A tryptophan stood out in the largely helical, hydrophobic site on this target, a bacterial cyclic nucleotide-binding domain-containing protein. The starting design, a 65-residue minibinder, met it with both of its helices. All structures and outcomes here were computed, and none came from an assay.

Target sequence: MIDLLDVPLFRGLDPATARAVAAVFARRTLEPMECLFHQGDQGDSLVVVLDGLLELVQDDSGEDVHLADVGPGRVLGLVSLVDPGPRTATLRALDDAEVAVLDQPTFRKLWDAQGDAAARLHFQLALASIHELRSGHRKLLELLYEPLRDRMPPSDADVAKVQARVYQAGFFR

Starting binder: KESKEAQEAFISALKEMYESLKEAYRRFQKEYVEIIGDEEKVEALEESFEEALASLERAIRKLER

The two are predicted to dock like this:
């Protein structure tokens, strides 16, 4: 279990600043098999997983394809805060879960306000983006190189993994 | 001052993500399209790369206004 103040997004902040930043998030609990959002829904919020195990799934011709396990500390939908658009996958709880949600209107207000809490949030979002870039870029390149290294055509599963990694397993939307 | 620096840091991080993804797409186009062998799979992957890049570009422009 991760408290909101202990997630990587808020790492390095003093407690008063972390509480101010965390206060702009709305906490939500999910029951097993409950979906926070579905593929195709308008994505206009950032989600941080606080507790529990969730999964990202994508509908492929009527069947759910598992894209990734999603656990505490994961950040989803960061680009959605700025450029709303369709979610690329369904986020579904596997067990009791808790998430923190930052919606676009609140982000916009903080972006425009230029206060200390806003500056800290924006800097932490930049750090989260760089961290995800380093991890996600390596994985995407590995998936692209795997068929060449093994001299095999990509399977349907290989294609699906590449697609998921293009959106950094939900980090985008 | 700190707020502006934080805004610029976030924009810069998104630009780095854009450039990284653009390079991956270039590699995909150069090295992988012909070996996939399925026009629907190629088109689906191209759409994914292009939309992700377009979304990052739009996001960066919205923040720079």
């Amino acid at each position: 279990m991760i408290d909101l103040l202990d997630v990587p997004l808020f790492r390095g902040l003093d407690p008063a600043t972390a509480r101010a930043v965390a206060a702009v998030f709305a906490r939500r609990t999910l029951e097993p098999m409950e979906c926070l959002f579905h593929q195709g829904d308008q994505g206009d919020s950032l989600v941080v997983v606080l507790d529990g195990l969730l999964e990202l799934v994508q509908d492929d011709s009527g069947e759910d394809v598992h894209l990734a396990d999603v656990g505490p500390g994961r950040v989803l939908g960061l680009v959605s805060l700025v450029d709303p658009g369709p979610r690329t996958a369904t986020l579904r709880a596997l067990d009791d879960a808790e998430v923190a949600v930052l919606d676009q209107p609140t982000f916009r207000k903080l972006w425009d306000a230029q206060g200390d809490a806003a500056a800290r949030l924006h800097f932490q979002l930049a750090l989260a983006s760089i961290h995800e870039l380093r991890s996600g870029h390596r994985k995407l390149l590995e998936l692209l190189y795997e068929p060449l290294r093994d001299r095999m055509p990509p399977s349907d599963a290989d294609v699906a993994k590449v697609q998921a990694r293009v959106y950094q397993a939900g980090f985008f939307r | 001052k700190e707020s502006k620096e934080a805004q610029e840091a976030f924009i810069s991080a998104l630009k780095e993500m854009y450039e990284s993804l653009k390079e991956a797409y270039r590699r995909f186009q150069k090295e992988y399209v012909e070996i996939i062998g399925d026009e629907e799979k190629v088109e689906a992957l191209e759409e994914s790369f292009e939309e992700a890049l377009a979304s990052l570009e739009r996001a960066i422009r919205k923040l720079e206004r």

The tryptophan was target W111, touched by binder Q7, F10, I11 and L63. Below, residues numbered up to 65 belong to the binder and all higher numbers to the target. Each step mutated the incumbent, the best design so far, and was compared with it.

## Step 1: S48V

S48V was predicted to bind worse. Serine had only grazed target Q163, V166 and Y167. Valine rested against Q163 and V166, but binder L45 lost Q163 and A24 lost L140. A branched side chain may have crowded the site, offsetting its added contact.

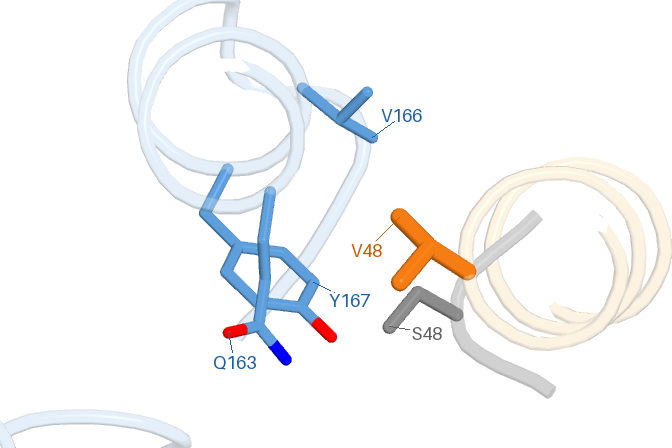
S48V near target Q163, V166 and Y167, with the old side chain in gray, the new one in orange and target residues in blue. These views use one predicted model apiece and draw its polar contacts as dashes; only those that persist from model to model count as bonds in the text.

## Step 2: F28V/I36V/A59N

F28V/I36V/A59N scored far below the incumbent, and the complex could not be modelled reliably. F28 had lain against target L144, I36 against P154 and A59 against V82. Shrinking two hydrophobic side chains and placing a polar amide beside a valine could each have hurt.

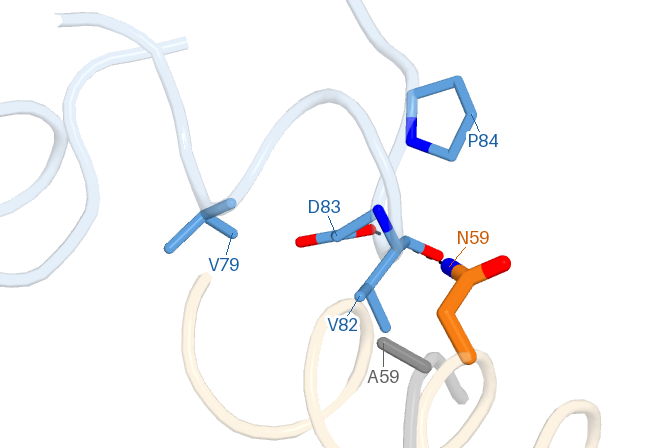
A59N with target V79, V82, D83 and P84.

## Step 3: F10Y/E31D/L45F

F10Y/E31D/L45F was computed to be strongly unfavorable. Tyrosine kept the contacts of F10 with target F107, W111, L125 and A126 but lost L78. F45 kept V159 and V162 but lost Q163, while position 31 stayed peripheral. A hydroxyl in a nonpolar pocket or an oversized ring at 45 might explain the result, but neither was tested alone.

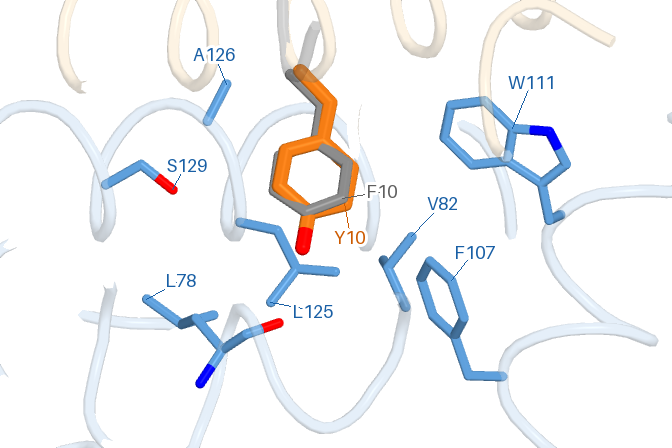
F10Y among target L78, F107, W111, L125 and A126.

## Step 4: A44M/S48N/L63I

A44M/S48N/L63I was predicted to be harmful. M44 and N48 both reached target Q163, previously only brushed from these positions, and I63 kept the leucine's partners V82, F107 and W111. Elsewhere, binder M17 lost S129 and F172. Contacts were both gained and lost, with no clear cause for the decline.

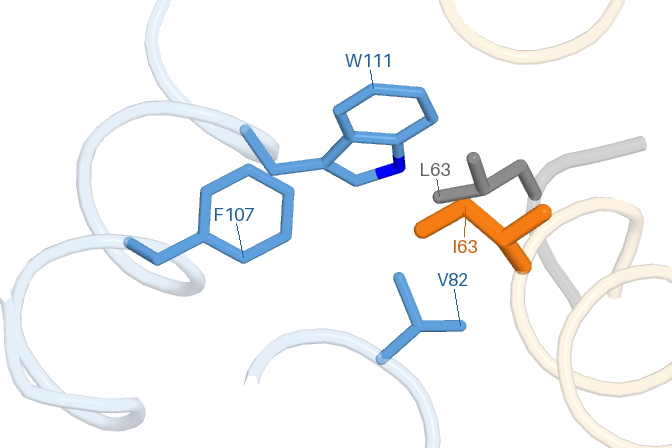
L63I beside target V82, F107 and W111.

## Step 5: Q7L/F10A/S48L

Q7L/F10A/S48L was predicted to bind much worse, with no dependable placement of the binder. Q7 had hydrogen-bonded to the backbone of target W111, which a leucine side chain cannot do, and alanine lacked the ring with which F10 had filled the adjoining pocket. Either loss was a plausible cause, as was added bulk at 48.

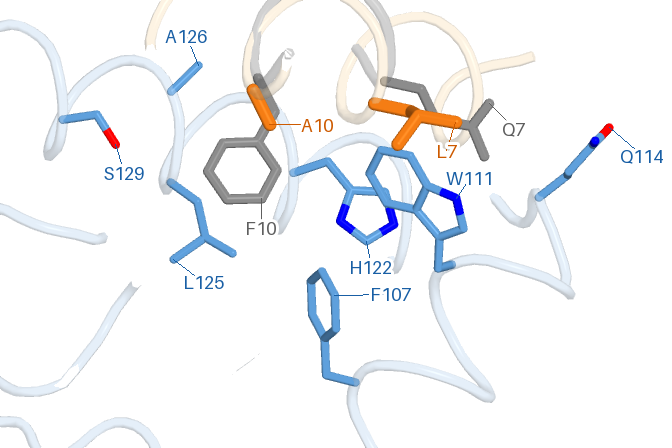
F10A and Q7L, laid onto the earlier design's pose, near target F107, W111, L125 and A126.

## Step 6: S20T

S20T scored about level with the incumbent, which was retained. Serine had touched target L133 and hydrogen-bonded to H137. Threonine leaned on both without that bond, so the extra methyl contact may have made up for it.

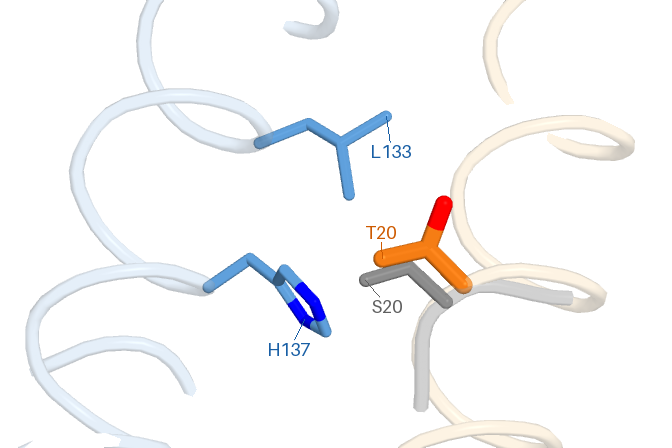
S20T next to target L133 and H137.

## Step 7: L56Q

L56Q was computed to be unfavorable. Leucine had sat against target F172, whereas glutamine only skimmed V79, G170 and F171. Binder A52 also lost Y167, and K62 lost its hydrogen bond to the V82 backbone. These nonpolar surroundings probably repaid little of the cost of taking an amide out of water.

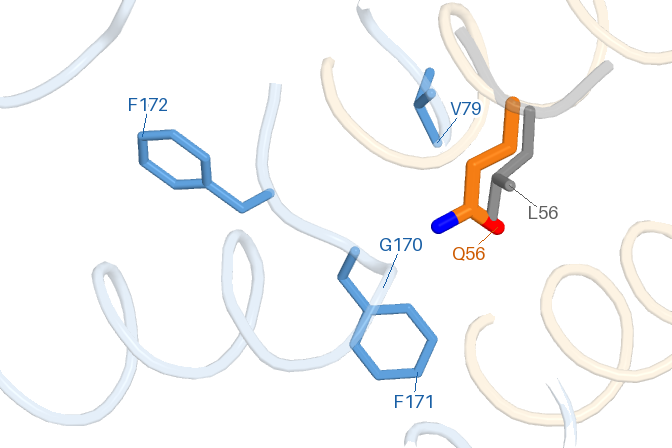
L56Q with target V79, G170, F171 and F172.

## Step 8: S48N/L56Q/K62R

S48N/L56Q/K62R scored below the incumbent. N48 gained a hydrogen bond to target Y167, and Q56 traded F172 for contact with G170 and a bond to the A169 backbone. R62 preserved the lysine's D83 salt bridge and V82 backbone bond. The new hydrogen bonds did not rescue a design carrying L56Q, already unfavorable alone.

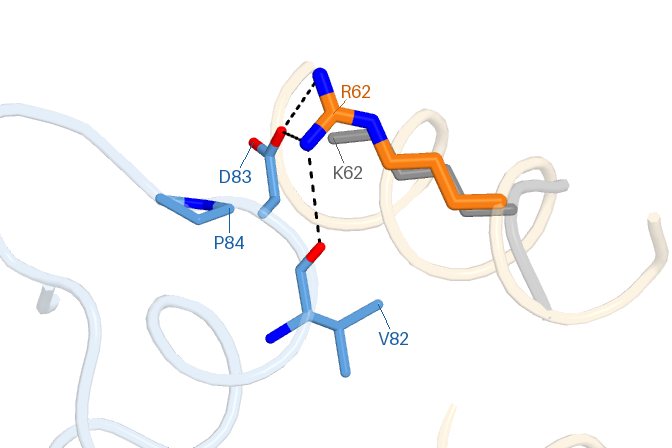
K62R beside target V82, D83 and P84.

## Step 9: S3V

S3V was predicted to be harmless but no improvement, and was not kept. Valine retained the serine's contact with target Q114 and added A119, a gain at the interface's edge that apparently mattered little.

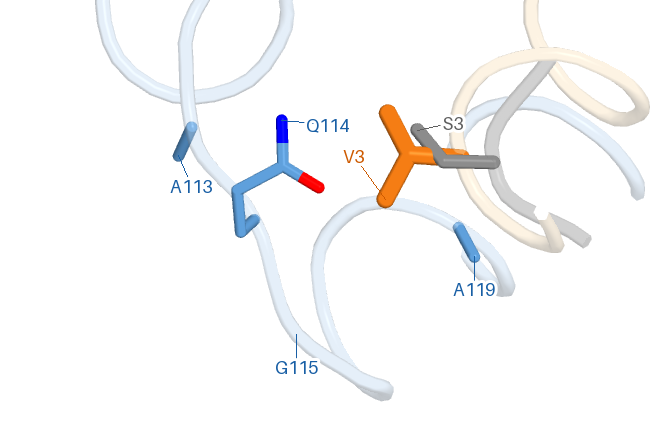
S3V near target Q114 and A119.

## Step 10: A9M

A9M was computed to be roughly neutral, so the incumbent stayed. Methionine met target F123 just as alanine had, and its extra length found no new partner.

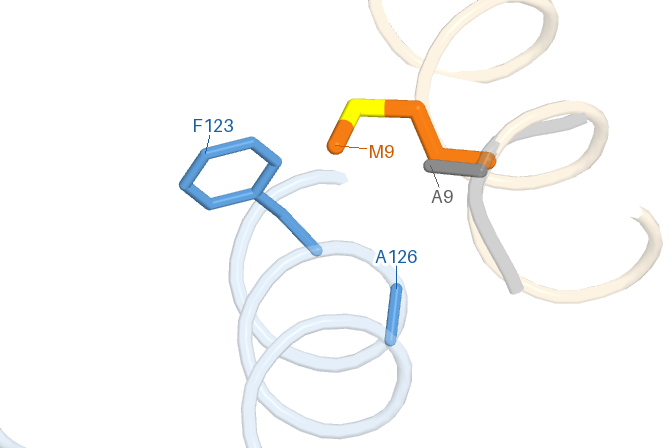
A9M with target F123 and A126.

## Step 11: E16D/F28Y/S55Y

E16D/F28Y/S55Y was predicted to bind worse. Position 16 remained marginal, and Y28 kept target L144. Y55 lay against R173 but gave up the serine's hydrogen bonds to D83 and R173, while binder K62 lost its hold on V82. The large ring may have disturbed this polar cluster, though its effect was not isolated.

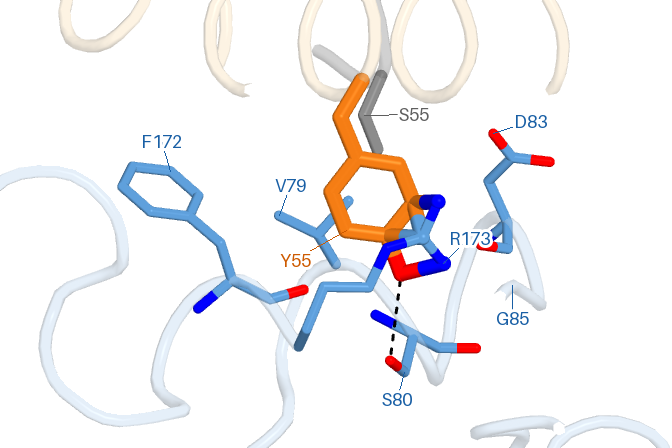
S55Y near target D83, F172 and R173.

## Step 12: K41A

K41A was predicted to be very harmful, leaving the binding geometry uncertain. Lysine had formed a salt bridge with target D156 and rested against V159. Alanine offered neither the charge nor the reach, suggesting that K41 anchored this end of the binder.

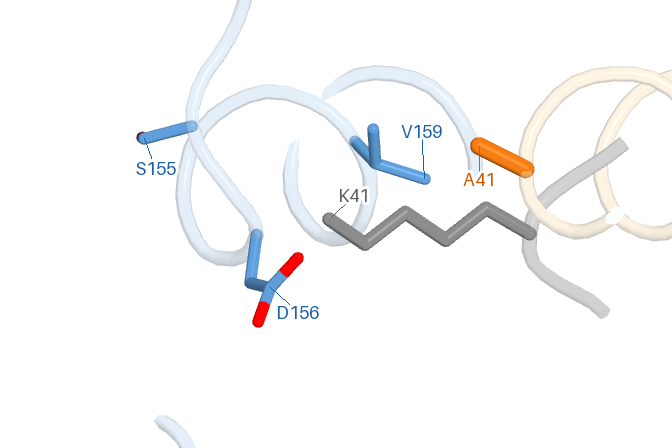
K41A with target S155, D156 and V159.

## Step 13: K1M

K1M was predicted to bind better and became the incumbent. The terminal lysine had made no lasting target contact, whereas methionine settled against F123. A flexible, nonpolar side chain plausibly suited that aromatic surface, even though binder A6 lost F123 and M17 lost F172.

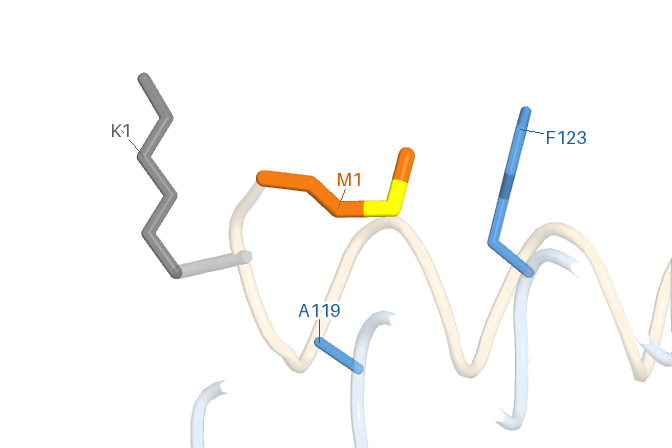
K1M near target A119 and F123, with the old binder laid onto the new pose.

## Step 14: A24T

A24T scored about the same as the incumbent and was not carried forward. Threonine kept the alanine's contact with target L140 and added a hydrogen bond to H137. Binder Y32 and I35 lost P147, which may have cancelled any gain.

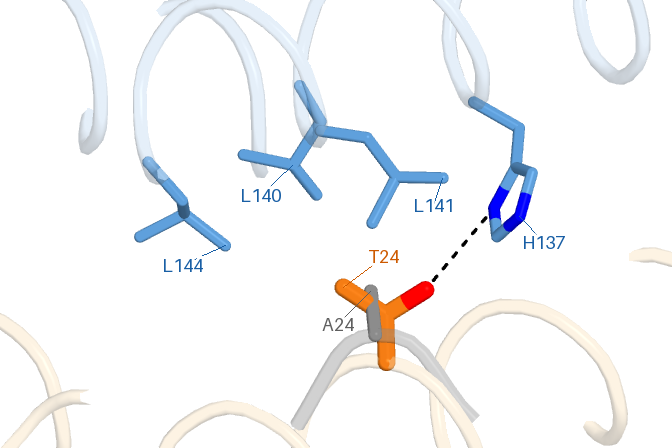
A24T beside target H137 and L140.

## Step 15: Q7Y/E51W/A52H

Q7Y/E51W/A52H was computed to be highly unfavorable, and no trustworthy complex emerged. The mutations removed the glutamine bonded to the target W111 backbone and the glutamate paired with R173. They also put a ring where A52 had fitted against Y167 and F172. Lost polar contacts, crowding or both could have been responsible.

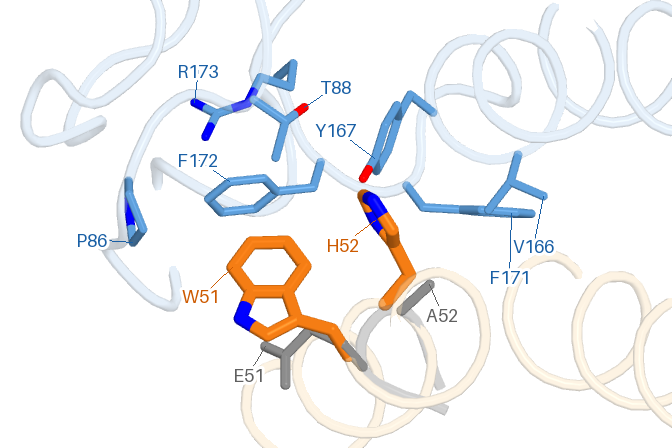
A52H and E51W near target Y167, F171, F172 and R173.

## Step 16: S3V/A44K/L56M

S3V/A44K/L56M was predicted to be helpful, and all three mutations joined K1M in the incumbent. The binder shifted on the target. Position 3 lost Q114 and only brushed A113 and R120, K44 made fuller contact with Q163 than alanine had, and M56 met G170 instead of F172. Binder E16 gained a salt bridge with R134, and M17 engaged H137, including through a backbone hydrogen bond, while F10 lost L125.

S3V alone had been neutral earlier, hinting at K44, M56 or the combination as the cause. Unlike glutamine, methionine kept position 56 nonpolar.

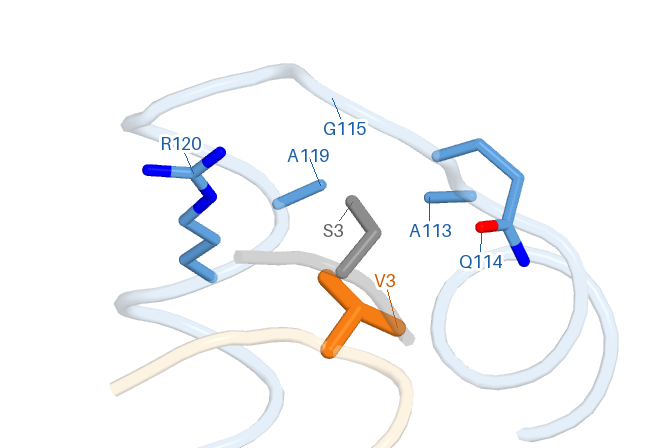
S3V near target A113, Q114 and R120.

## Step 17: E16L/S20T/S48A

E16L/S20T/S48A scored below the new incumbent. L16 touched target L133 at the price of the R134 salt bridge, and T20 added L133 to its H137 contact. A48 fitted against Q163, V166 and Y167 but lacked the hydrogen bond serine now made to Q163. Binder M17 also lost H137. The added nonpolar contact seemed not to compensate for these losses.

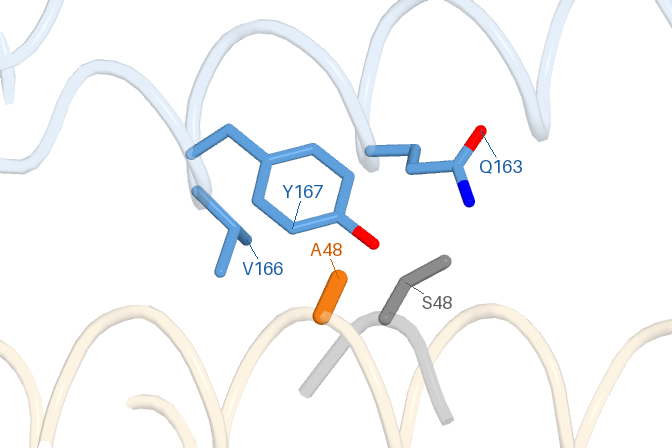
S48A with target Q163, V166 and Y167.

## Step 18: A6G

A6G was predicted to bind worse. The alanine methyl had rested on target F123, whereas glycine scarcely reached it, and binder F10 lost L78. Glycine's tendency to loosen helices may also have contributed.

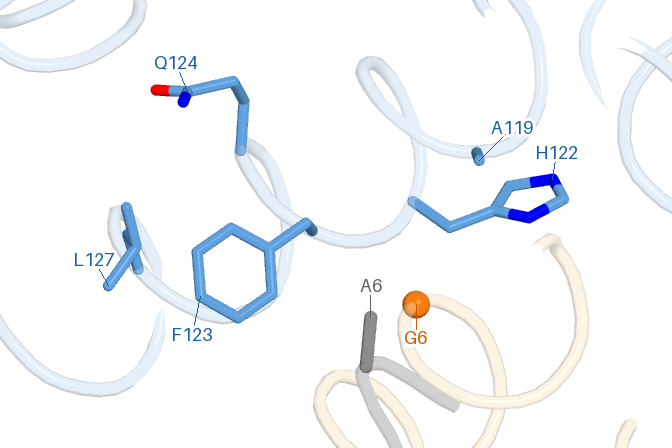
A6G near target A119, H122 and F123.

## What the target wants

The best design came from step 16 and carried K1M/S3V/A44K/L56M. It was predicted to bind far better than the start, with a confidently modelled interface.

Final binder: MEVKEAQEAFISALKEMYESLKEAYRRFQKEYVEIIGDEEKVEKLEESFEEALASMERAIRKLER

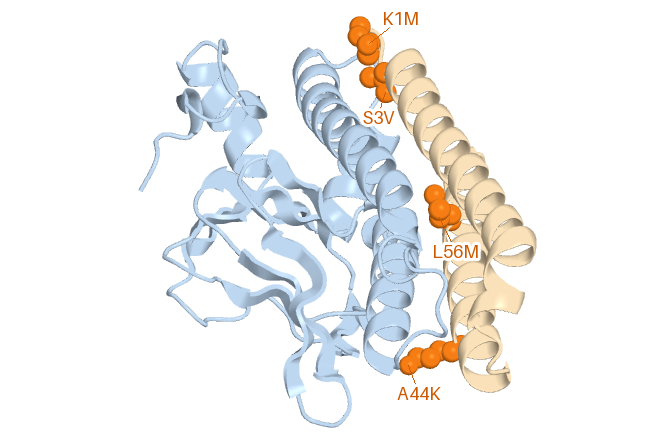
The final complex, with the target in pale blue, the binder in pale orange and side chains that differ from the start as orange spheres.

The predictions favored a long hydrophobic face secured by polar contacts. Binder F10, I11 and L63 surrounded target W111, with Q7 bonded to its backbone. M17 met L133 and H137, while F28, Y32, I36, L45 and F49 covered the stretch from L144 to V166. These roles rested on contacts and combined mutations rather than individual tests.

Single mutations gave firmer evidence. They favored lysine over alanine at 41, opposite target D156, along with methionine over lysine at 1, alanine over glycine at 6, serine over valine at 48, and a nonpolar residue over glutamine at 56. The final model also paired binder E16 with R134, and R58 and K62 with D83. Positions 3, 9, 20 and 24 tolerated the substitutions tried without a clear gain.

The predictions argued against stripping the lysine from 41 or making 56 polar. More tentatively, they disfavored shrinking the large hydrophobic side chains, replacing Q7, or putting rings at 51, 52 and 55.